Designing an antibody Fv against a Cytophagales response regulatory domain

The chosen site on this response regulatory domain-containing protein from Cytophagales posed a problem of mixed chemistry. Its helices, strand and loops placed acidic and basic side chains close to aromatic and aliphatic ones. A binder had to cover nonpolar surface while compensating the polar groups for the water they lost.

Target sequence: METKHVLMIDDDEDDFLLLQIAFQQHAPWLKLTWFESSDAFLSSRVWLHQPIHLFVFDLLIGENEPHWQADLRQQIGCEAVPMVIHSGSELAGNRDDMLDEGAVDFLVKPSTTDETRQVVERMLLHVA

Starting Fv: VH: EVQLQQSGAEIVRSGASVKLSCAASGFGSTLVIVHWVKQRPEQGLEWIGWINPRSGSTAYAPKFQGKATMTADTSSNTAYLQLSRLTSEDTAVYFCNGKIVSDDGESSLYWGQGTTLTVSS VL: DVLMTQTPLSLPVSLGDQASISCRSSQSLLSRSGDTFLEWYLQKPGQSPKLLIYKVSDRYSGVPDRFSGSGSGTDFTLKISRVEAEDLGVYYCFQLGSDPYTFGGGTKLEIK

The predicted pose of the binder on its target:
Amino acid sequence: METKHVLMIDDDEDDFLLLQIAFQQHAPWLKLTWFESSDAFLSSRVWLHQPIHLFVFDLLIGENEPHWQADLRQQIGCEAVPMVIHSGSELAGNRDDMLDEGAVDFLVKPSTTDETRQVVERMLLHVA
Amino acid sequence: EVQLQQSGAEIVRSGASVKLSCAASGFGSTLVIVHWVKQRPEQGLEWIGWINPRSGSTAYAPKFQGKATMTADTSSNTAYLQLSRLTSEDTAVYFCNGKIVSDDGESSLYWGQGTTLTVSS
Amino acid sequence: DVLMTQTPLSLPVSLGDQASISCRSSQSLLSRSGDTFLEWYLQKPGQSPKLLIYKVSDRYSGVPDRFSGSGSGTDFTLKISRVEAEDLGVYYCFQLGSDPYTFGGGTKLEIK
Repeated sequence: METKHVLMIDDDEDDFLLLQIAFQQHAPWLKLTWFESSDAFLSSRVWLHQPIHLFVFDLLIGENEPHWQADLRQQIGCEAVPMVIHSGSELAGNRDDMLDEGAVDFLVKPSTTDETRQVVERMLLHVA
Repeated sequence: EVQLQQSGAEIVRSGASVKLSCAASGFGSTLVIVHWVKQRPEQGLEWIGWINPRSGSTAYAPKFQGKATMTADTSSNTAYLQLSRLTSEDTAVYFCNGKIVSDDGESSLYWGQGTTLTVSS
Repeated sequence: DVLMTQTPLSLPVSLGDQASISCRSSQSLLSRSGDTFLEWYLQKPGQSPKLLIYKVSDRYSGVPDRFSGSGSGTDFTLKISRVEAEDLGVYYCFQLGSDPYTFGGGTKLEIK
């Protein structure tokens, strides 16, 4: 399998560590890179030098403005790169809003082993 | 040709302030993030900070807190560095470095040519 | 603040020699995702710095393959396999993994 690059922005490091373990178990060819904020990602220059095949964005990050996910992708010219929302809960308005803004999926952070596999499998559908 | 164009050399008296500029050229180009870097004569490079022109967010090295103020104007695609309460230690060349995304989706890393600031007593 | 220490300060060479420049950080630059954001720059006299290497070992577009970067944790090395006249100037390492971002003190590559 060719390595695919997944870019995660989430201010909770524990969510990153859990997803990284899940990738190691279910999709080891996915390289997960994590930033705690959109500005940390932008200043790192990783988006200049490395292909990104999937964005995984937390729904809410601290002081970020509404729609920050779509704005970030537009700002760096990555609108064609799929994004999934990875949230602690699924409120109906939030799911519909993010799908309307161009997310390809809305994924609730897993609490069981079976849910963990399902989250990774749904992400894989969009990495193609 | 896309490039970062910095403002011209400045000679300014001690105690005054100066505002340096860094503009992205090229129709449809967008300045995404800008780093400012200082280089004193016969010394190395110092990172001042970065600014995200779209959001106005900034980060500063502690040494430049209170000395430097970064701003940007998205309509002119220009980032600014203001230096206050100038002393001889502020005599340096100031560089901007940033990513420019063109309207065809291409992007690259660019450095401005540098602006020489001389602080006179 | 992460202190970046470069050695040597000056590196005299003959054209065609191999050159090796060291950069040491005061703390590990390894992120929790396994990334290391360490860059190498060349600044020629009267010019702006130019990026050579990013992420420790990845060559930037247009950089000749005689340049290579290596290292991990706190110890990093830039090698030039056969020095050419266009390679002369001052080399800087730069870390952008930890705020505030910091440059090394520089290494001048010059003719013996």

Binder residues carry HC for the heavy chain or LC for the light chain, and residues without a prefix belong to the target. Numbering is sequential along each chain, not by an antibody scheme. Nothing was measured at the bench: all structures and outcomes were computed.

In the starting model, R45 was held by HC N97, LC E39 and LC Y41, while heavy-chain loops covered L42, W47 and L48. The second heavy-chain loop reached D39 and D71, and the first light-chain loop reached E13 and K31. This design served as the first lead.

1. The first variant combined HC S57E/N97H. HC S57 had been hydrogen-bonded to D39, and HC N97 to R45. The pair was strongly disfavored by the calculation, and the starting design remained the current lead. No reliable pose emerged, so new contacts could not be read. A glutamate beside D39 would probably be repelled, and a histidine ring might crowd R45, but either replacement could have caused the loss.

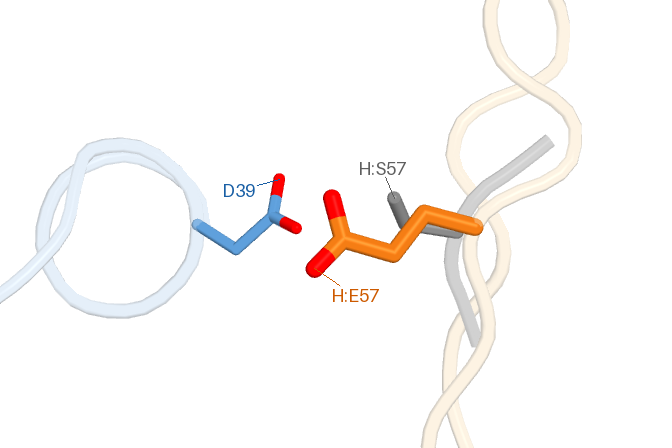
HC S57E near target D39, with the variant laid onto the earlier pose and the old side chain in gray, the new one in orange and target residues in blue. In every panel, a dashed line is a polar contact in that particular model; the text counts only contacts that most of the models share.

2. LC S31D/R32K changed adjacent positions in the first light-chain loop. LC S31 had no consistent target contact, while LC R32 formed a salt bridge with E13. This variant outperformed the start in silico and became the current lead, carrying both replacements forward. LC K32 kept the salt bridge, packed against E13 and made a backbone hydrogen bond to Q20, while LC D31 still had no steady partner. The lysine may have fitted better, or the aspartate may have influenced the loop's shape indirectly.

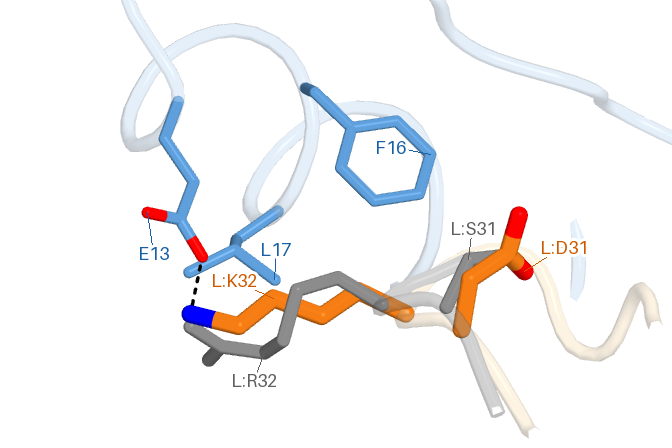
LC S31D/R32K with target E13, F16 and L17.

3. Next came LC G34K/Y54E. LC G34 only grazed K31, whereas the framework residue LC Y54 lay against H49 and hydrogen-bonded to its backbone. The combination was expected to hurt greatly and was dropped. The complex could not be modelled with confidence. Glutamate would lack the ring and reach that tyrosine offered H49, and a lysine in place of glycine might strain the loop or repel K31. These possibilities were not separated.

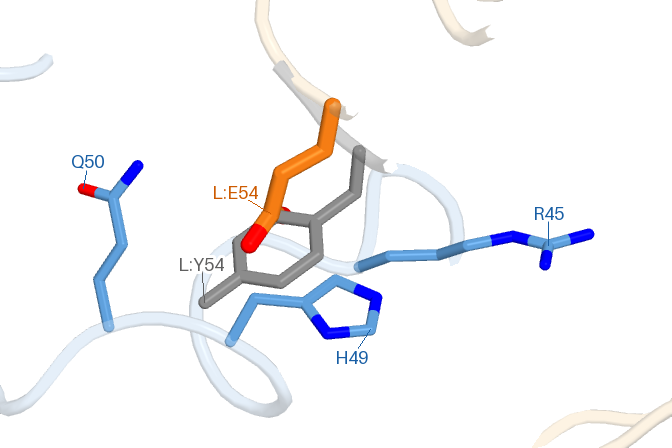
LC Y54E with target R45, H49 and Q50.

4. LC K32W was a single replacement of the lysine that paired with E13 and made the backbone bond to Q20. It underperformed the current lead in silico by a wide margin, so lysine stayed. There was no trustworthy pose to inspect. Tryptophan could not supply a positive charge for E13, and its bulky double ring was probably hard to accommodate beside that helix.

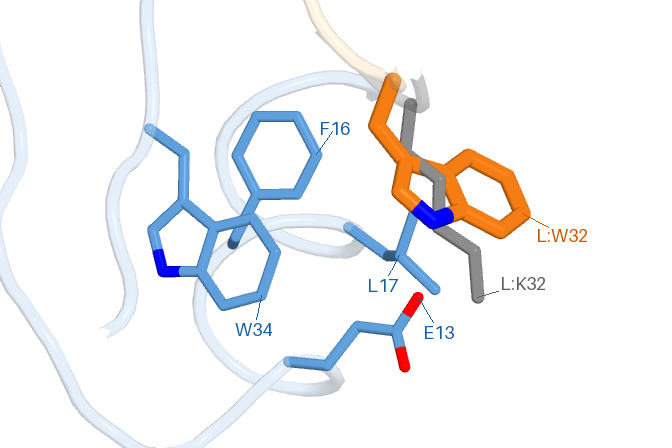
LC K32W with target E13, F16, L17 and W34.

5. HC K99V altered the third heavy-chain loop, where the lysine lay against R45, W47 and L48 and hydrogen-bonded to the backbone of L42. The calculation strongly favored this variant, which became the current lead. Valine gave up the hydrogen bond but kept all three packing partners. Elsewhere, HC I33 met S43, HC H35 bonded to the S43 backbone and HC S107 settled against W47, although LC L96 lost touch with R45. A compact nonpolar side chain probably suited W47 and L48 better, avoided burying a positive charge next to R45, and let neighboring residues close in.

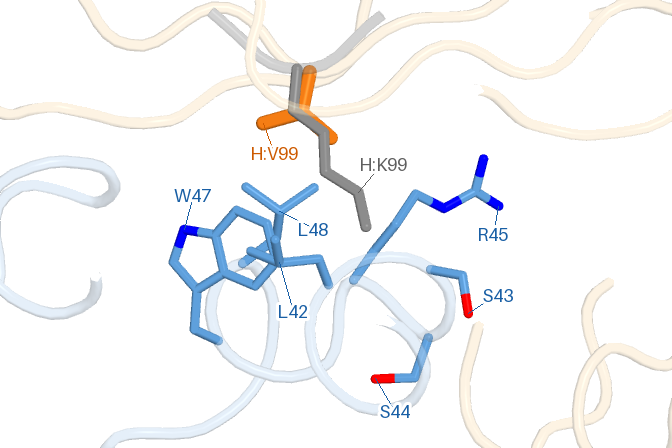
HC K99V with target L42, S43, S44, R45, W47 and L48.

6. This variant joined HC V101M with LC K32R, a return to the original arginine. HC V101 rested on I76, and LC K32 engaged E13 and Q20. The result was about level in silico, and neither replacement was kept. Methionine reached Q75 as well as I76, and arginine reproduced the lysine's contacts. HC V32 and HC N52 gained hydrogen bonds to Q75, while HC S107 lost W47 and HC R54 stopped packing against D71, so gains and losses may have cancelled. The backbone bond to Q20 evidently did not require lysine.

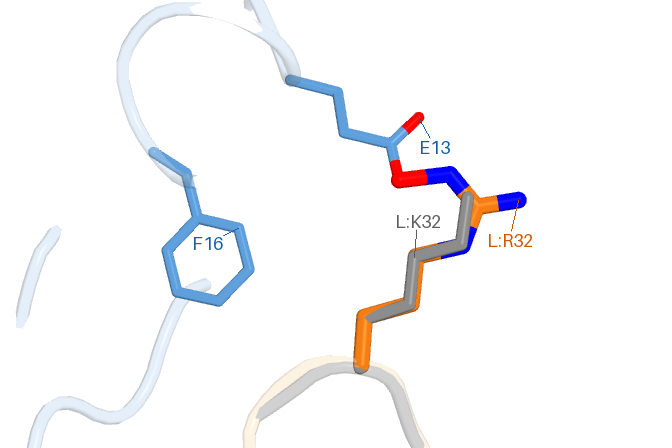
LC K32R with target E13 and F16.

7. HC R54K exchanged one basic residue for another where the arginine had packed against D71 and formed a salt bridge with it. The replacement was expected neither to help nor to hurt, and the current lead stood. Lysine made only glancing contact with D71 and Q75. The salt bridge therefore seemed to contribute little, perhaps because water could satisfy these charges about equally well.

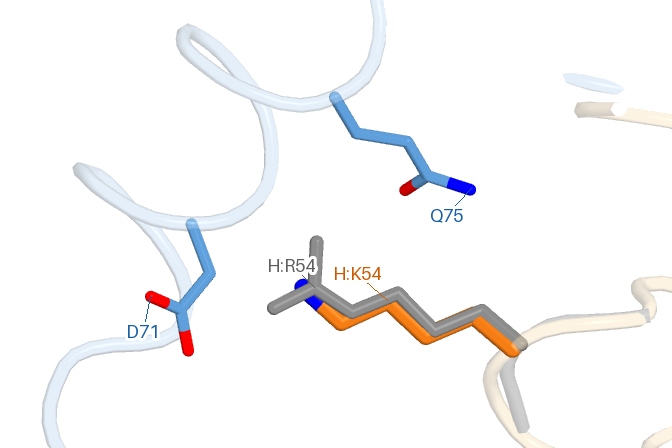
HC R54K with target D71 and Q75.

8. LC D35Y replaced an aspartate that had a salt bridge to K31 and a hydrogen bond to T33. It was disfavored by the calculation and set aside. Tyrosine lay across T33, V46 and Q50 and hydrogen-bonded to Q50. However, LC K55 lost its own bond to Q50, and LC F37 traded V46 for S44. The ring apparently won its contacts at its neighbors' expense, while leaving K31 without its charged partner.

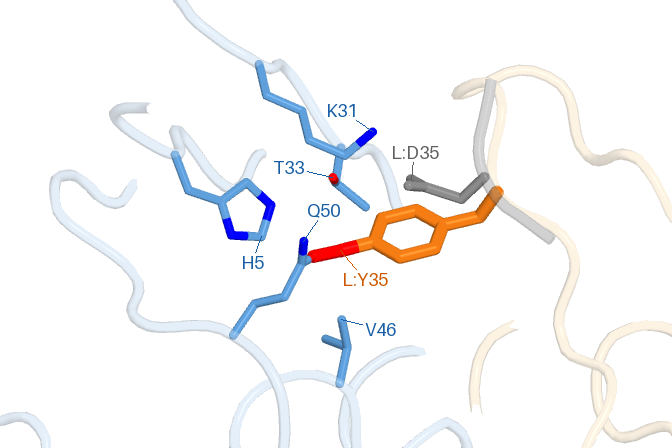
LC D35Y with target K31, T33, V46 and Q50.

9. In HC W50N, a small amide replaced the tryptophan that covered D39 and S43. The calculation showed no real preference, so tryptophan was retained. Asparagine hydrogen-bonded to S43 and LC F37 picked up S44, while HC I33, HC H35 and LC Y101 each lost an interaction with S43. The large ring appeared dispensable, possibly because S43 could be satisfied in more than one way.

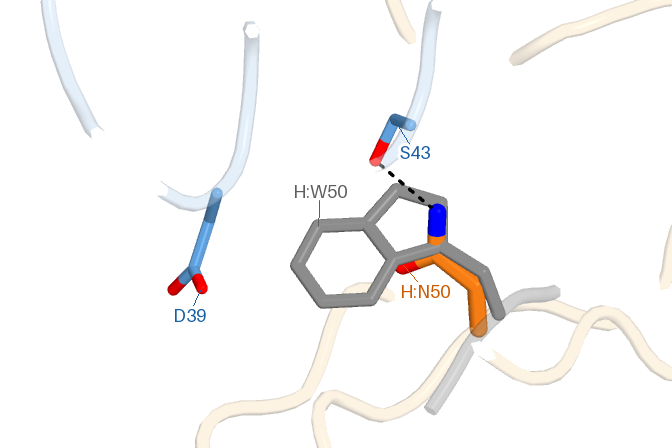
HC W50N with target D39 and S43.

10. LC Y60L/F94Y changed two aromatic residues. LC Y60 leaned on H49, and LC F94 lay just within reach of R45. The variant performed about like the current lead in silico and was not adopted. Leucine only brushed H49, and the new tyrosine remained marginal to R45. LC F37 gained S44, while HC V32 lost W47 and HC H35 lost its bond to S43. The packing of LC Y60 against H49 thus seemed to be of minor importance.

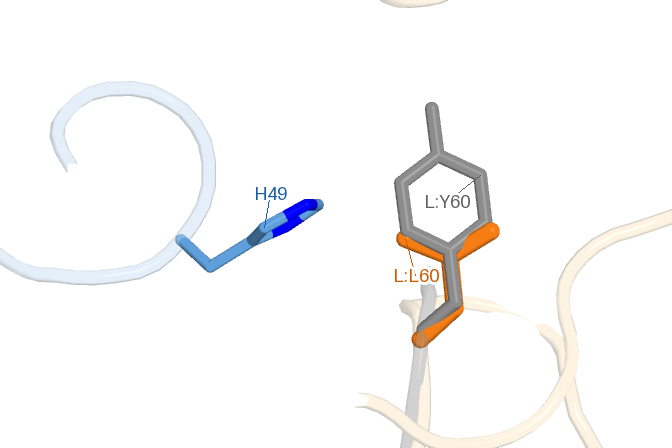
LC Y60L with target H49.

11. HC N52F/N97Y put aromatic rings in place of two asparagines, which had hydrogen-bonded to D39 and R45 respectively. The pair underperformed severely in silico and was discarded. The Fv was modelled in a different pose, with neither new residue in steady contact with the target. The rings probably could not fit where the small amides had been. Both variants that altered HC N97 fared very poorly, but each included a second replacement, so its role remained an inference.

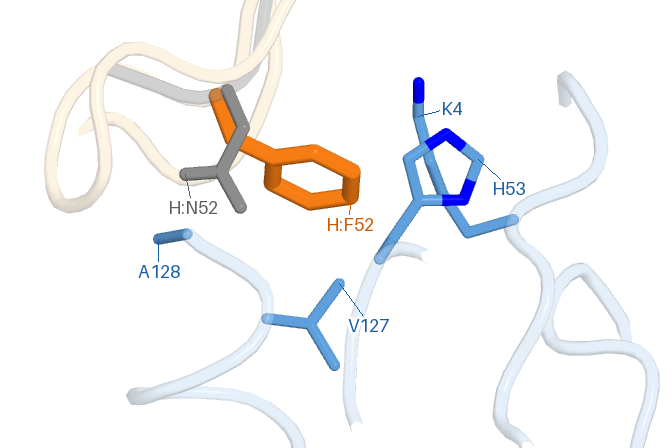
HC N52F with target K4, H53, V127 and A128, shown with the earlier binder laid onto the variant's pose.

12. LC K32F revisited the lysine that contacted E13 and Q20. This replacement was expected to hurt, and the current lead was unchanged. Phenylalanine packed against E13 and F16 and kept the backbone bond to Q20, but the salt bridge was gone, as was the packing of HC R54 against D71. Taken with the lysine, arginine and tryptophan results, this suggested that a flexible cation was worth more here than added aromatic contact.

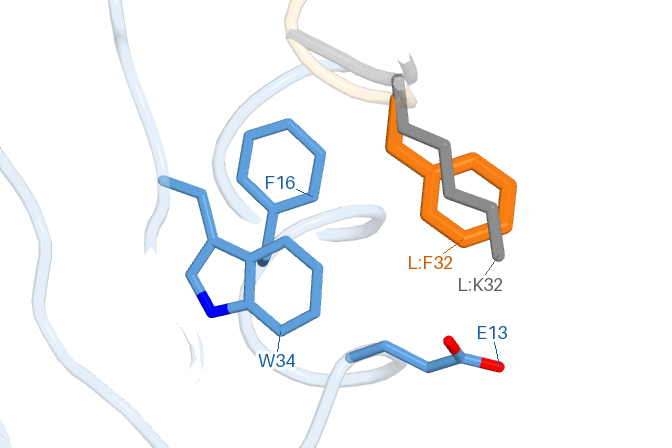
LC K32F with target E13, F16 and W34.

13. HC S107A was paired with LC F37G. The serine had touched and hydrogen-bonded to W47, and the phenylalanine had rested against F35 and V46. The calculation disfavored the variant, and it went no further. Alanine still touched W47 without the hydrogen bond, glycine made no lasting contact, and HC H35 lost its bond to the S43 backbone. Removing a whole ring from a nonpolar patch was a plausible cause, though the missing hydroxyl could also have mattered.

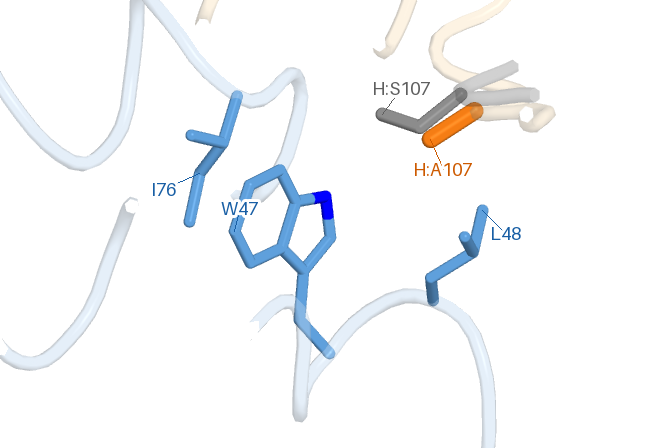
HC S107A with target W47, L48 and I76.

14. LC D35T/L96D replaced the aspartate that engaged K31 and T33, along with the leucine that sat against S44. Together they were expected to hurt substantially, and neither was carried forward. Threonine offered K31 a hydrogen bond in place of the salt bridge, LC D96 formed a new salt bridge with R45, and LC F37 lost V46. Since R45 already had LC E39 as a partner, a second carboxylate may not have repaid the cost of its burial. Losing the charge opposite K31 may also have contributed.

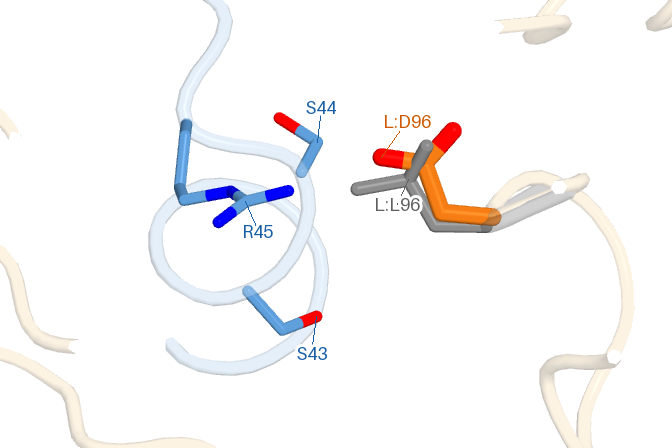
LC L96D with target S43, S44 and R45.

15. HC S55V changed a serine that only skimmed D39. It was neither favored nor disfavored by the calculation, and serine stayed. Valine made faint contact with D39 and E65, while HC R54 left D71 for a salt bridge with E65 and a hydrogen bond to Q75. This part of the loop seemed able to switch partners at little cost.

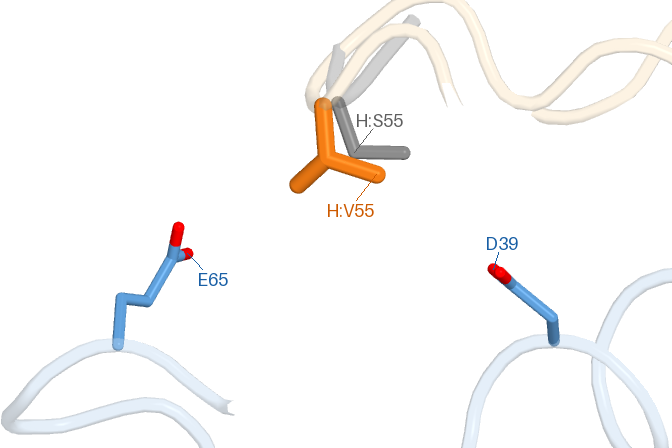
HC S55V with target D39 and E65.

The best design overall was variant 5, carrying HC K99V and LC S31D/R32K. It far outperformed the start in silico, and its interface was predicted with confidence.

Final Fv: VH: EVQLQQSGAEIVRSGASVKLSCAASGFGSTLVIVHWVKQRPEQGLEWIGWINPRSGSTAYAPKFQGKATMTADTSSNTAYLQLSRLTSEDTAVYFCNGVIVSDDGESSLYWGQGTTLTVSS VL: DVLMTQTPLSLPVSLGDQASISCRSSQSLLDKSGDTFLEWYLQKPGQSPKLLIYKVSDRYSGVPDRFSGSGSGTDFTLKISRVEAEDLGVYYCFQLGSDPYTFGGGTKLEIK

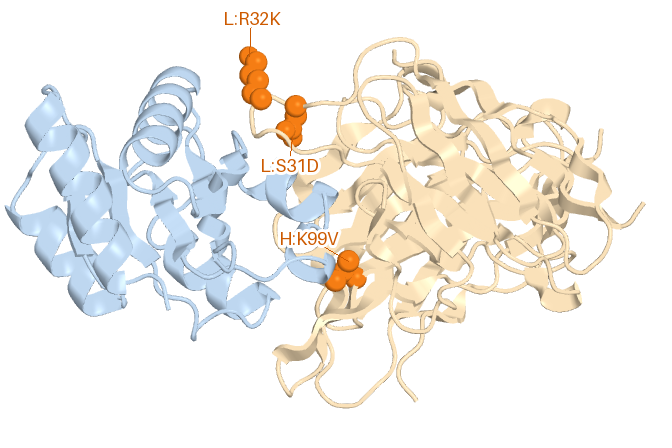
The whole final complex, with the target in pale blue, the binder in pale orange and the side chains that differ from the start as orange spheres.

For this target, the predictions favored a small nonpolar side chain at HC 99, against R45, W47 and L48, which was the only gain traced to a single replacement. The preferred model kept polar partners for R45 at HC N97, LC E39 and LC Y41, and small neutral hydrogen-bonding residues for D39 at HC N52 and HC S57. In the first light-chain loop, the predictions favored lysine or arginine at LC 32 opposite E13, and aspartate at LC 35 opposite K31. The rings of LC F37, on F35 and V46, and LC Y54, on H49, also looked worth keeping, although they were changed only in pairs, as were HC N52, HC S57 and HC N97.

There was more latitude at HC 50, HC 54 and HC 55 and, judging from paired replacements, at HC 101, LC 60 and LC 94. The calculations argued against aromatic residues at LC 32 and tyrosine at LC 35. With less certainty, they also argued against rings at HC 52 or HC 97 and extra acids beside D39 or the already paired R45. New contacts were not favored when they came at the cost of the charge pairs with E13 or K31.